# Side chains at the interface of a profilin minibinder

The target, profilin from *Anaeramoeba flamelloides*: MSWDSYVETSFVGSGHVSMGAIVGFAGNVWAQTKGMNLKPDEVQRIYEGFDDLGKLFNNGIVIGGVKYIFLGGGEFLKGKKGQDGVIVYKTKTALVIGIYKEGIQTGNCLSVCGKFADWLSDNGY

The starting minibinder, 76 residues long: SRAIRRMLLRTYKPYIDYILKQAKTVEEADEGFAEALGLFDEAAKEFGVSAEDRARMRRVLEEYYAEQLAPWKARQ

Predicted structure:
């Protein structure tokens, strides 16, 4: 099973994530669903944001050119755009990104992304 | 949950520090802090933090701001 197939079946198939990605810190995409359009500079800024929350408050979380207002972070990052949101977890090697649309609960998206990030971490990633 | 409340305080206390670092006047600092409290309240609602806990945490952030503001003014 490829990383792309896993993201489609585990993230989107859960019903709690509308789009998702797994990406290395340099912007090297391991997998992403259609429509994410991640750019390397966006990935780099998100990675840097885990250690510089002020920049996230100023610039937001930008994914595929879509800006989400930063609402909080630490172990993960949470952004919001209207009724849509984004959750980002960081492992040793990658970012796990979940985007949810209206009708999906923040907590459910958080749980799905977090469990996958935990699985990656437990397996050395 | 306690983990969510801890995460929010760990987010917004450094944000207050950042606001004070960027502010040039007390008015700018107060305006930035008011914006931070608004964002905090929105974030806490998103995570399902009760109105009672949000009020308590808001008071913690207000106290933190006051504690940081006094020495900040002395350095201006």
């Amino acid at each position: 099973m490829s990383w792309d197939s896993y993201v489609e079946t585990s993230f989107v198939g859960s019903g709690h994530v509308s789009m998702g990605a797994i990406v290395g810190f340099a912007g090297n995409v391991w997998a992403q669903t259609k429509g994410m359009n991640l750019k390397p500079d966006e990935v780099q800024r998100i990675y840097e944001g885990f250690d510089d929350l002020g920049k996230l408050f100023n610039n937001g979380i930008v994914i595929g050119g879509v800006k989400y207002i930063f609402l909080g972070g630490g172990e993960f990052l949470k952004g919001k755009k209207g009724q849509d949101g984004v959750i980002v977890y960081k492992t040793k090697t990658a970012l796990v990104i979940g985007i949810y649309k209206e009708g999906i609960q923040t907590g459910n998206c958080l749980s799905v992304c977090g469990k996958f990030a935990d699985w990656l971490s437990d397996n050395g990633y | 949950s306690r983990a969510i409340r801890r995460m929010l305080l760990r987010t917004y206390k450094p944000y207050i520090d950042y606001i004070l670092k960027q502010a040039k006047t007390v008015e700018e600092a107060d305006e930035g802090f008011a914006e931070a409290l608004g964002l905090f309240d929105e974030a806490a609602k998103e995570f399902g933090v009760s109105a009672e806990d949000r009020a308590r945490m808001r008071r913690v952030l207000e106290e933190y701001y006051a504690e940081q503001l006094a020495p900040w003014k002395a350095r201006q």

All structures and binding outcomes here were predicted by a computer model, and none was measured.

The site centered on a target strand running from Ile69 to Gly73. Profilin's Leu71, Phe57 and Phe76 offered nonpolar surface, while Gly72 and Gly73, lacking side chains, left the backbone accessible. Its Lys78 and Lys80 supplied positive charge near Thr106.

The binder met this surface with two helices. On helix 1, Met7 lay over target Gly72, Gly73 and Phe76, and Tyr18 reached target Gly54 and Asn58. Binder Thr11, Tyr12 and Tyr15 gathered around target Phe57, the first two also hydrogen bonding to the strand's backbone. On helix 2, Leu39, Ala43 and Phe47 added nonpolar contacts, while Glu42 and Glu46 formed salt bridges to the target lysines.

Each variant was made by editing the incumbent, the best binder design up to that point, and was compared with it.

## 1. Tyr15→Ile, Ala43→Glu and Glu46→Asp

These three edits were strongly disfavored by the calculation. In the starting design, Tyr15 touched target Phe57, Ala43 sat against target Leu71, and Glu46 paired with both target lysines. The variant could not be placed reliably, so its contacts were unknown. A carboxylate beside Leu71 was a plausible liability, although no single edit could be blamed.

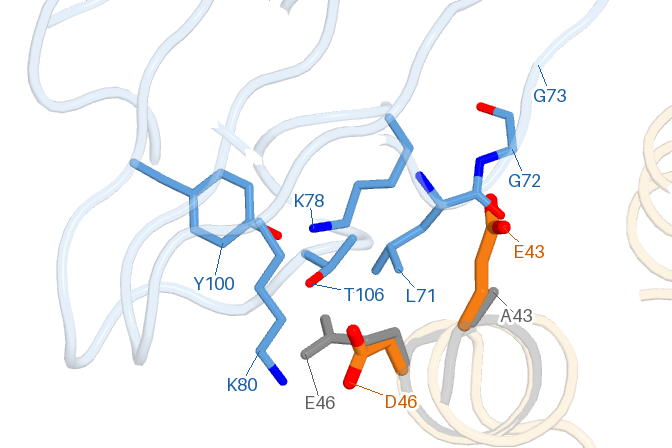
Glu46→Asp and Ala43→Glu overlaid on the incumbent's pose, with old side chains gray, new ones orange, and target residues, including Leu71, Lys78 and Lys80, blue. These views use one predicted model apiece and draw its polar contacts as dashes; only those that persist from model to model count as bonds in the text.

## 2. Arg10→Tyr, Tyr18→Phe and Ala43→Asp

This combination was predicted to be highly deleterious, and it yielded no dependable complex. Binder Arg10 had made no lasting contact with profilin. Phenylalanine at 18 lacked the hydroxyl suited to hydrogen bonding with target Asn58, and aspartate at 43 brought charge to a nonpolar contact. Either change might have contributed.

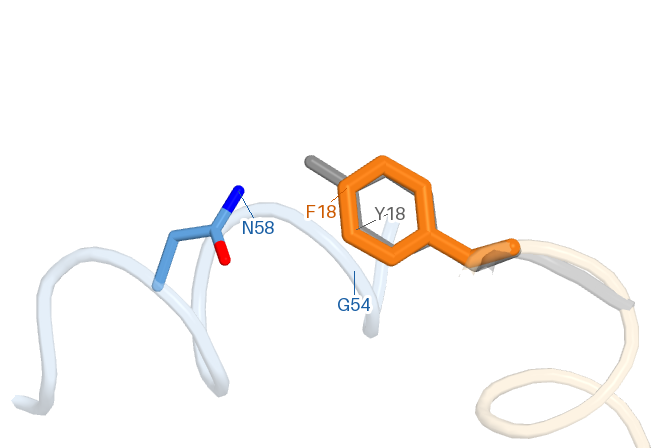
Tyr18→Phe superimposed on the incumbent's pose, beside target Gly54 and Asn58.

## 3. Met7→Arg, Thr11→Glu and Glu42→Ala

The calculation strongly disfavored this variant and left its binding mode uncertain. Binder Met7 and Thr11 had both lain close against the target strand, with Thr11 hydrogen bonded to the backbone of Gly73. Charged replacements would probably be hard to keep hydrated there. Alanine at 42 also gave up a salt bridge to target Lys80, so several explanations competed.

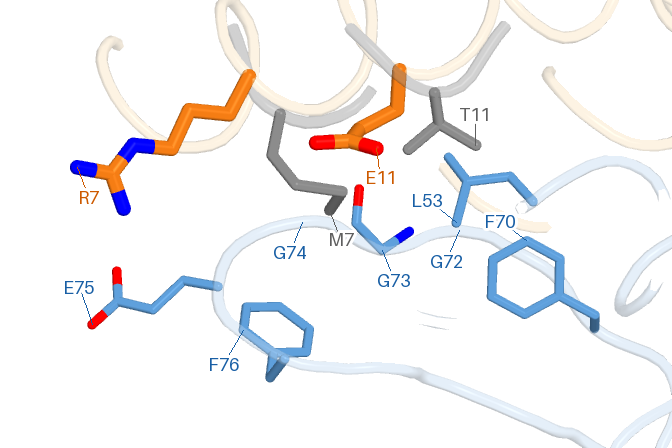
Thr11→Glu and Met7→Arg in the incumbent's pose, near target Phe70, Gly72, Gly73 and Phe76.

## 4. Leu39→Glu

On its own, Leu39→Glu was computed to be very unfavorable. The leucine had rested against target Phe57, and with glutamate no credible arrangement emerged. Burying a carboxylate costs it its bound water, and a phenyl ring offers little in return. The likely lesson was that this position needed a nonpolar side chain.

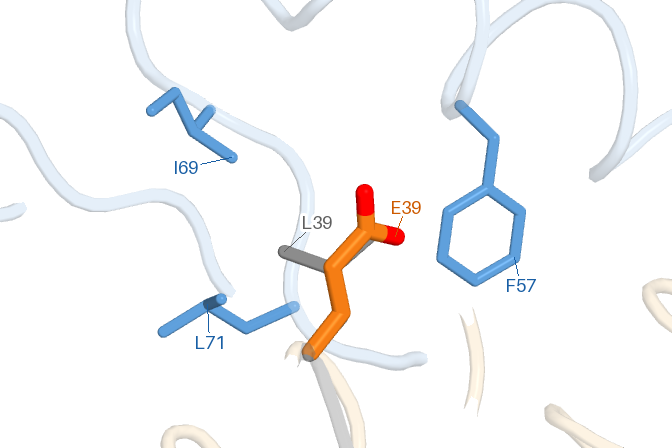
Leu39→Glu laid onto the incumbent's pose, with target Phe57, Ile69 and Leu71.

## 5. Met7→Phe, Lys45→Ala and Glu46→Asp

This set was strongly favored by the calculation, and all three edits passed into the new incumbent. Binder Phe7 kept methionine's contacts with target Gly72, Gly73 and Phe76 and extended them to Gly74. A flat ring may suit such a glycine-rich surface.

The shorter Asp46 preserved the salt bridges to target Lys78 and Lys80 and the hydrogen bond to Thr106, and now nestled against Lys78 as well as Lys80. Binder position 45 made no consistent contact before or after. This comparison alone could not apportion the gain.

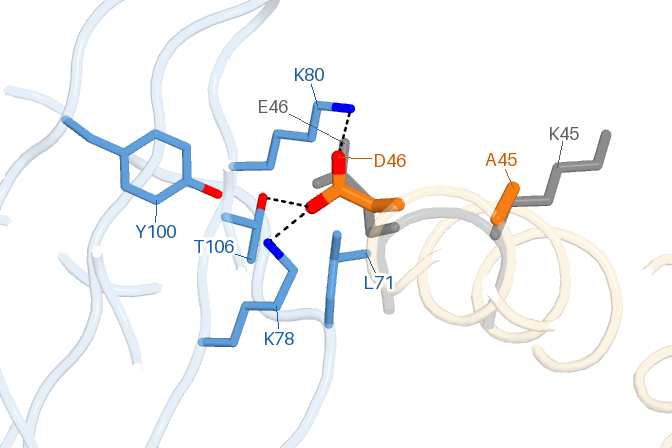
Glu46→Asp and Lys45→Ala, shown with target Lys78, Lys80 and Thr106.

## 6. Phe7→Lys

Lysine at position 7 was predicted to be severely deleterious. The ring had covered target Gly72 through Gly74 and Phe76, whereas the variant had no well-defined placement. That patch offered no negatively charged side chain, so a flexible cation presumably lost packing without gaining a partner.

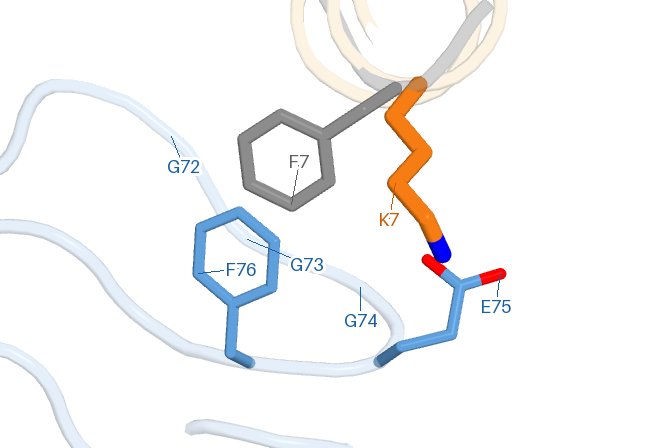
Phe7→Lys overlaid on the incumbent's pose, along target Gly72 through Phe76.

## 7. Phe7→Val, Leu8→Glu and Ala43→Leu

Together these edits were computed to be very unfavorable, with no trustworthy complex to inspect. Valine was probably too short to span the target glycines as Phe7 had. Binder Leu8 had only grazed target Leu71, while Ala43 sat directly against it. Charge at 8 or bulk at 43 could therefore also have hurt.

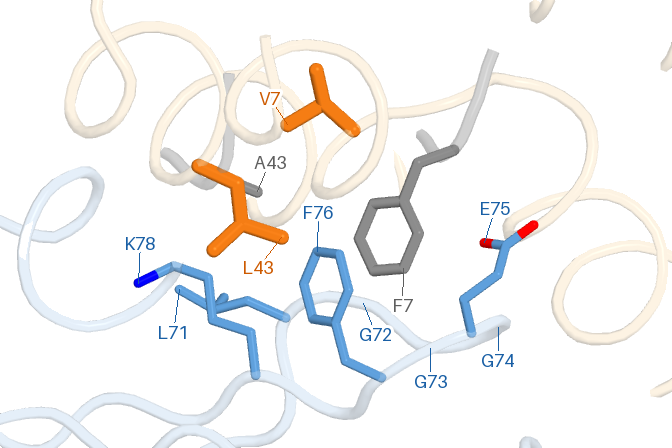
Phe7→Val and Ala43→Leu in the incumbent's pose, with target Leu71 through Phe76 and Lys78.

## 8. Phe7→Ile, Tyr12→Phe and Phe47→Arg

The calculation heavily disfavored this trio and did not settle on a bound structure. The binder lost its ring at 7 and, at 12, the hydroxyl available to bond with the backbone of target Leu71. Arginine also put positive charge where Phe47 had met target Phe76, Lys78 and Thr106. These effects could not be separated.

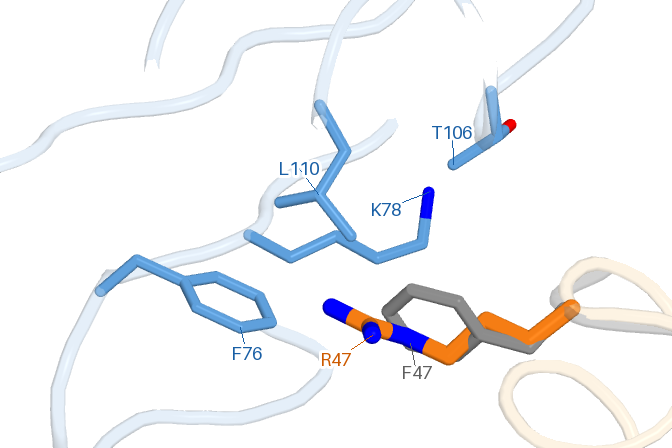
Phe47→Arg superimposed on the incumbent's pose, among target Phe76, Lys78, Thr106 and Leu110.

## 9. Phe7→Arg, Tyr15→Val and Tyr18→Leu

A strongly deleterious effect was predicted for these edits. They stripped helix 1 of rings that had contacted the target's glycine stretch, Phe57 and Asn58, respectively. The new contacts could not be determined. Arginine at 7 resembled the lysine already tried there, making it a reasonable suspect.

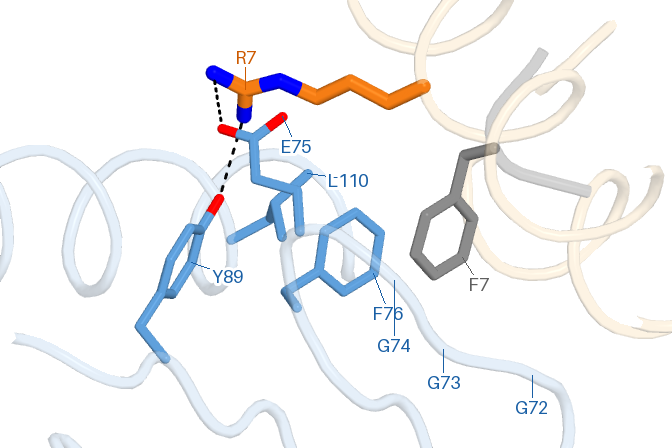
Phe7→Arg, shown with target Gly72 through Phe76, Tyr89 and Leu110.

## 10. Tyr12→His, Tyr18→Leu and Phe47→Gln

This variant was computed to be highly unfavorable, and its position on profilin was unresolved. Binder Tyr12 had touched target Phe57 and Leu71 while bonding to the latter's backbone, a reach that histidine might not match. Glutamine at 47 offered less nonpolar surface to target Phe76. Neither effect could be distinguished from that of Leu18.

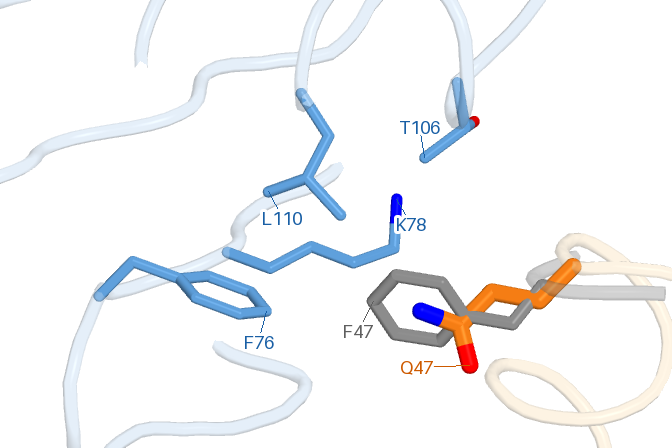
Phe47→Gln laid onto the incumbent's pose, near target Phe76, Lys78 and Thr106.

## 11. Pro14→Ile

Pro14→Ile was predicted to be beneficial, and the variant became the incumbent. Proline had made no persistent contact, but isoleucine reached target Leu53, extending the nonpolar interface. Replacing proline also restored a backbone NH, which may have steadied helix 1. Elsewhere, binder Asp46 lost its close packing with target Lys78 but kept the salt bridge.

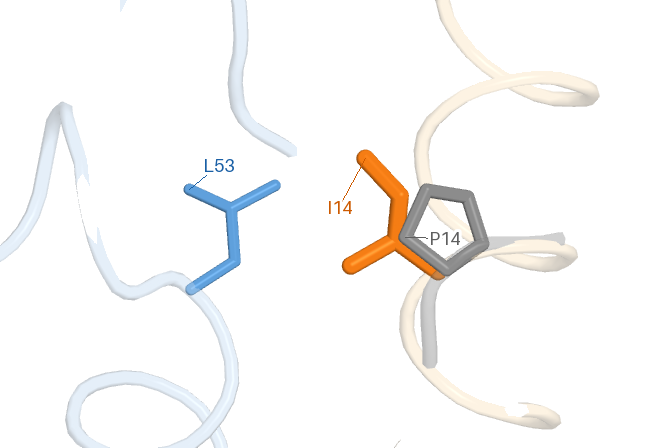
Pro14→Ile beside target Leu53.

## 12. Ala43→Glu

The calculation strongly disfavored glutamate at 43. Alanine's methyl group had fitted against target Leu71, and the variant gave no reliable binding geometry. Aspartate and leucine here had also appeared only in strongly disfavored variants, though alongside other edits. Limited room would explain the whole pattern, with buried charge a possible further cost.

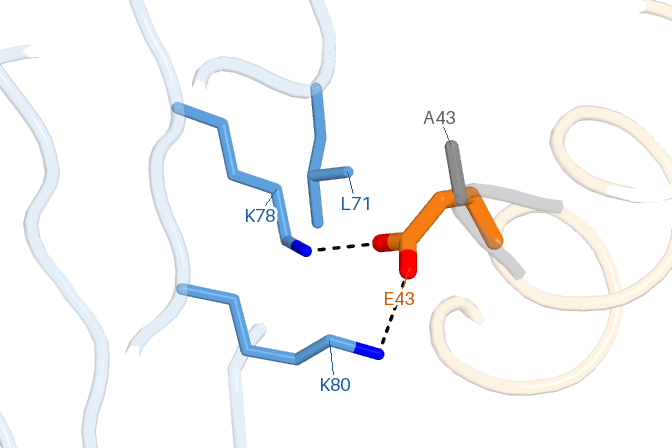
Ala43→Glu, shown with target Leu71, Lys78 and Lys80.

## 13. Tyr12→Trp, Asp46→Asn and Phe47→Ile

These edits were jointly predicted to be very deleterious, leaving no convincing model of the interface. Tryptophan may have been too bulky to reproduce Tyr12's bond to the target backbone. Asparagine removed the charge that had paired with target Lys78 and Lys80, and isoleucine replaced the ring beside target Phe76. Each edit looked fairly conservative, yet each changed a feature used at the interface.

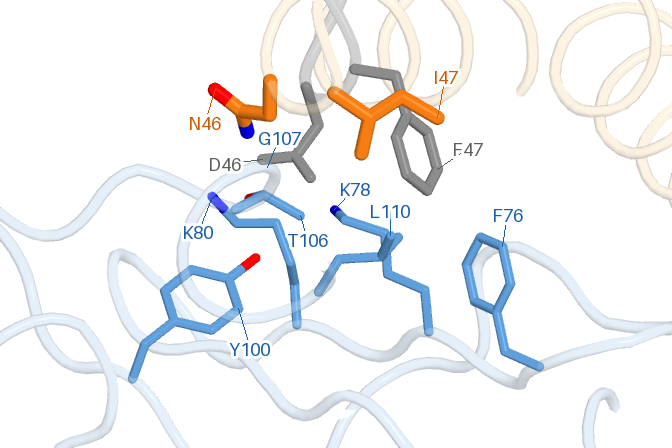
Asp46→Asn and Phe47→Ile, with target Phe76, Lys78, Lys80 and Thr106.

## 14. Phe47→Lys

Replacing Phe47 with lysine was computed to be sharply unfavorable. The ring had lain against target Phe76, Lys78 and Thr106, and no firm contacts could be assigned to its replacement. Repulsion from Lys78 was possible, but loss of aromatic packing would also fit the variants that carried arginine, glutamine or isoleucine here.

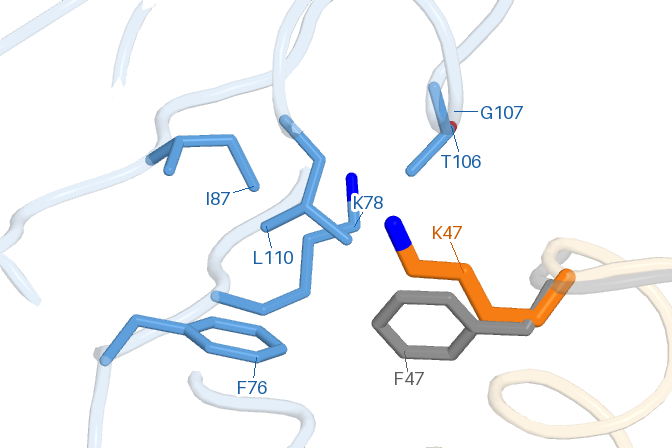
Phe47→Lys overlaid on the incumbent's pose, among target Phe76, Lys78, Thr106 and Leu110.

## 15. Tyr18→Leu

This edit was predicted to be roughly neutral, and the incumbent kept its tyrosine. Tyr18 had contacted target Gly54 and Asn58 and hydrogen bonded to the latter, whereas leucine merely brushed Gly54. The bond apparently added little, perhaps because water could replace it. This suggested that the other edits drove the losses in variants 9 and 10.

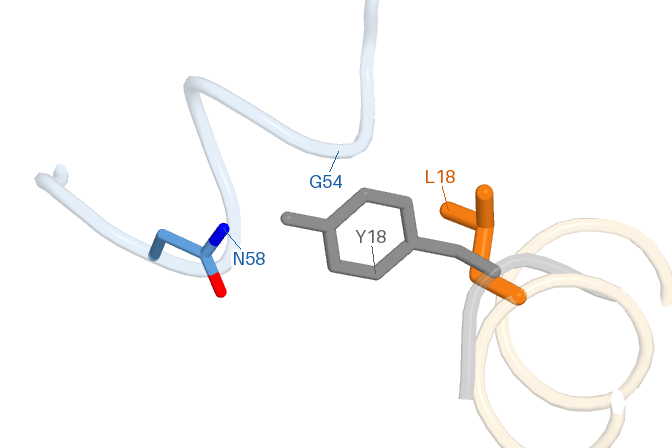
Tyr18→Leu beside target Gly54 and Asn58.

## 16. Phe7→Arg, Tyr18→Leu and Ala43→Glu

This combination was heavily disfavored by the calculation, which could not position it with confidence. Leu18 alone had been tolerated, while Glu43 alone, facing target Leu71, had sufficed for a large loss. Arginine over the target glycines may have added to the damage, but its share was unknown.

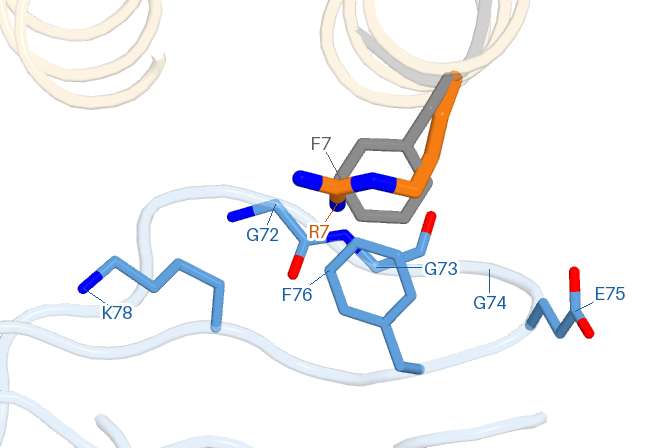
Phe7→Arg in the incumbent's pose, along target Gly72 through Phe76 and Lys78.

## 17. Tyr15→Glu

Glutamate at 15 was computed to be unfavorable. It still touched target Phe57, as tyrosine had, but binder Phe7 lost contact with target Gly74, and binder Tyr18 no longer lay snugly against target Asn58. The ring at 15 probably suited Phe57 better and helped seat the rest of helix 1.

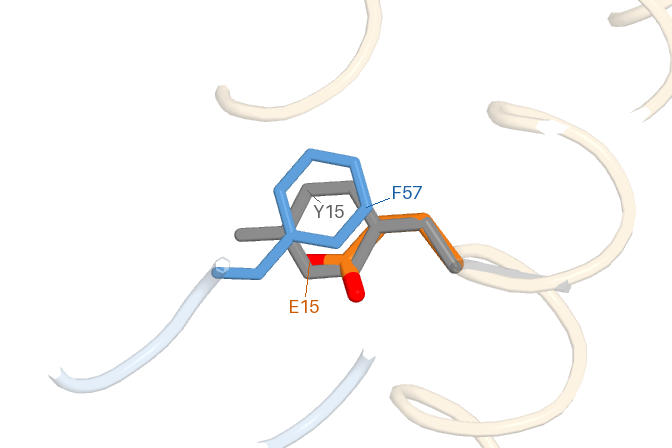
Tyr15→Glu next to target Phe57.

## 18. Phe7→Met

Returning to methionine was predicted to be deleterious, so Phe7 stayed. Met7 retained target Gly72, Gly73 and Phe76 but missed Gly74. New contacts from binder Ile4 to target Phe76 and from binder Leu39 to target Ile69 did not compensate. By isolating position 7, this variant suggested that the ring's broader coverage supplied at least part of the gain in variant 5.

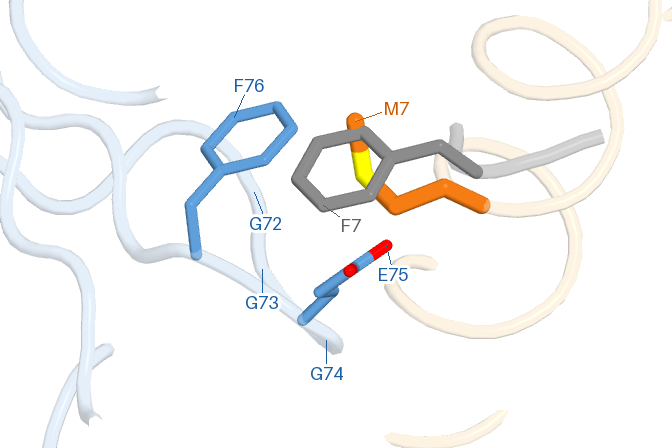
Phe7→Met along target Gly72 through Phe76.

## The final design and the target's preferences

The best design overall was variant 11: SRAIRRFLLRTYKIYIDYILKQAKTVEEADEGFAEALGLFDEAAADFGVSAEDRARMRRVLEEYYAEQLAPWKARQ

It carried Met7→Phe, Pro14→Ile, Lys45→Ala and Glu46→Asp. The calculation strongly favored it over the start and modelled its interface with confidence.

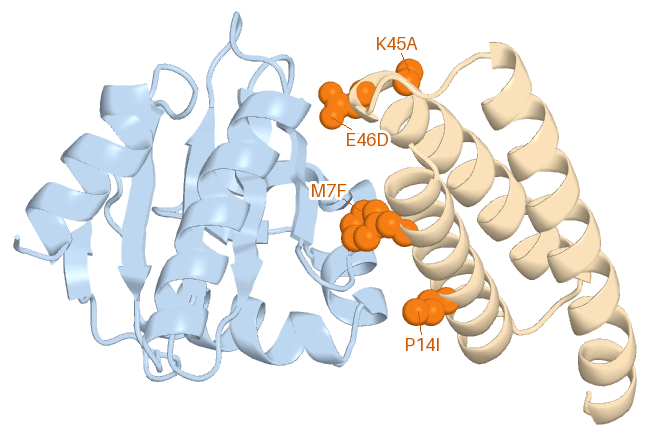
The final complex, with profilin pale blue, the binder pale orange, and side chains that differ from the start as orange spheres.

The predictions favored a binder with a nonpolar, largely aromatic face. Phenylalanine was preferred at 7, across the target's glycine stretch, and at 47, beside target Phe76. Binder Tyr15 and Leu39 suited target Phe57, the small Ala43 suited target Leu71, and Ile14 extended the interface to target Leu53. Position 18 was more forgiving, accepting leucine as well as tyrosine.

The favored design also kept polar groups where profilin offered partners. Binder Thr11 and Tyr12 bonded to the target backbone, and an acid at 46 met target Lys78, Lys80 and Thr106. These positions were edited only in combinations, so their individual importance remained less certain.

The clearest thing to avoid was charge within the nonpolar face: lysine at 7 or 47 and glutamate at 39 or 43 were each strongly disfavored on their own, and glutamate at 15 carried a smaller but clear predicted cost.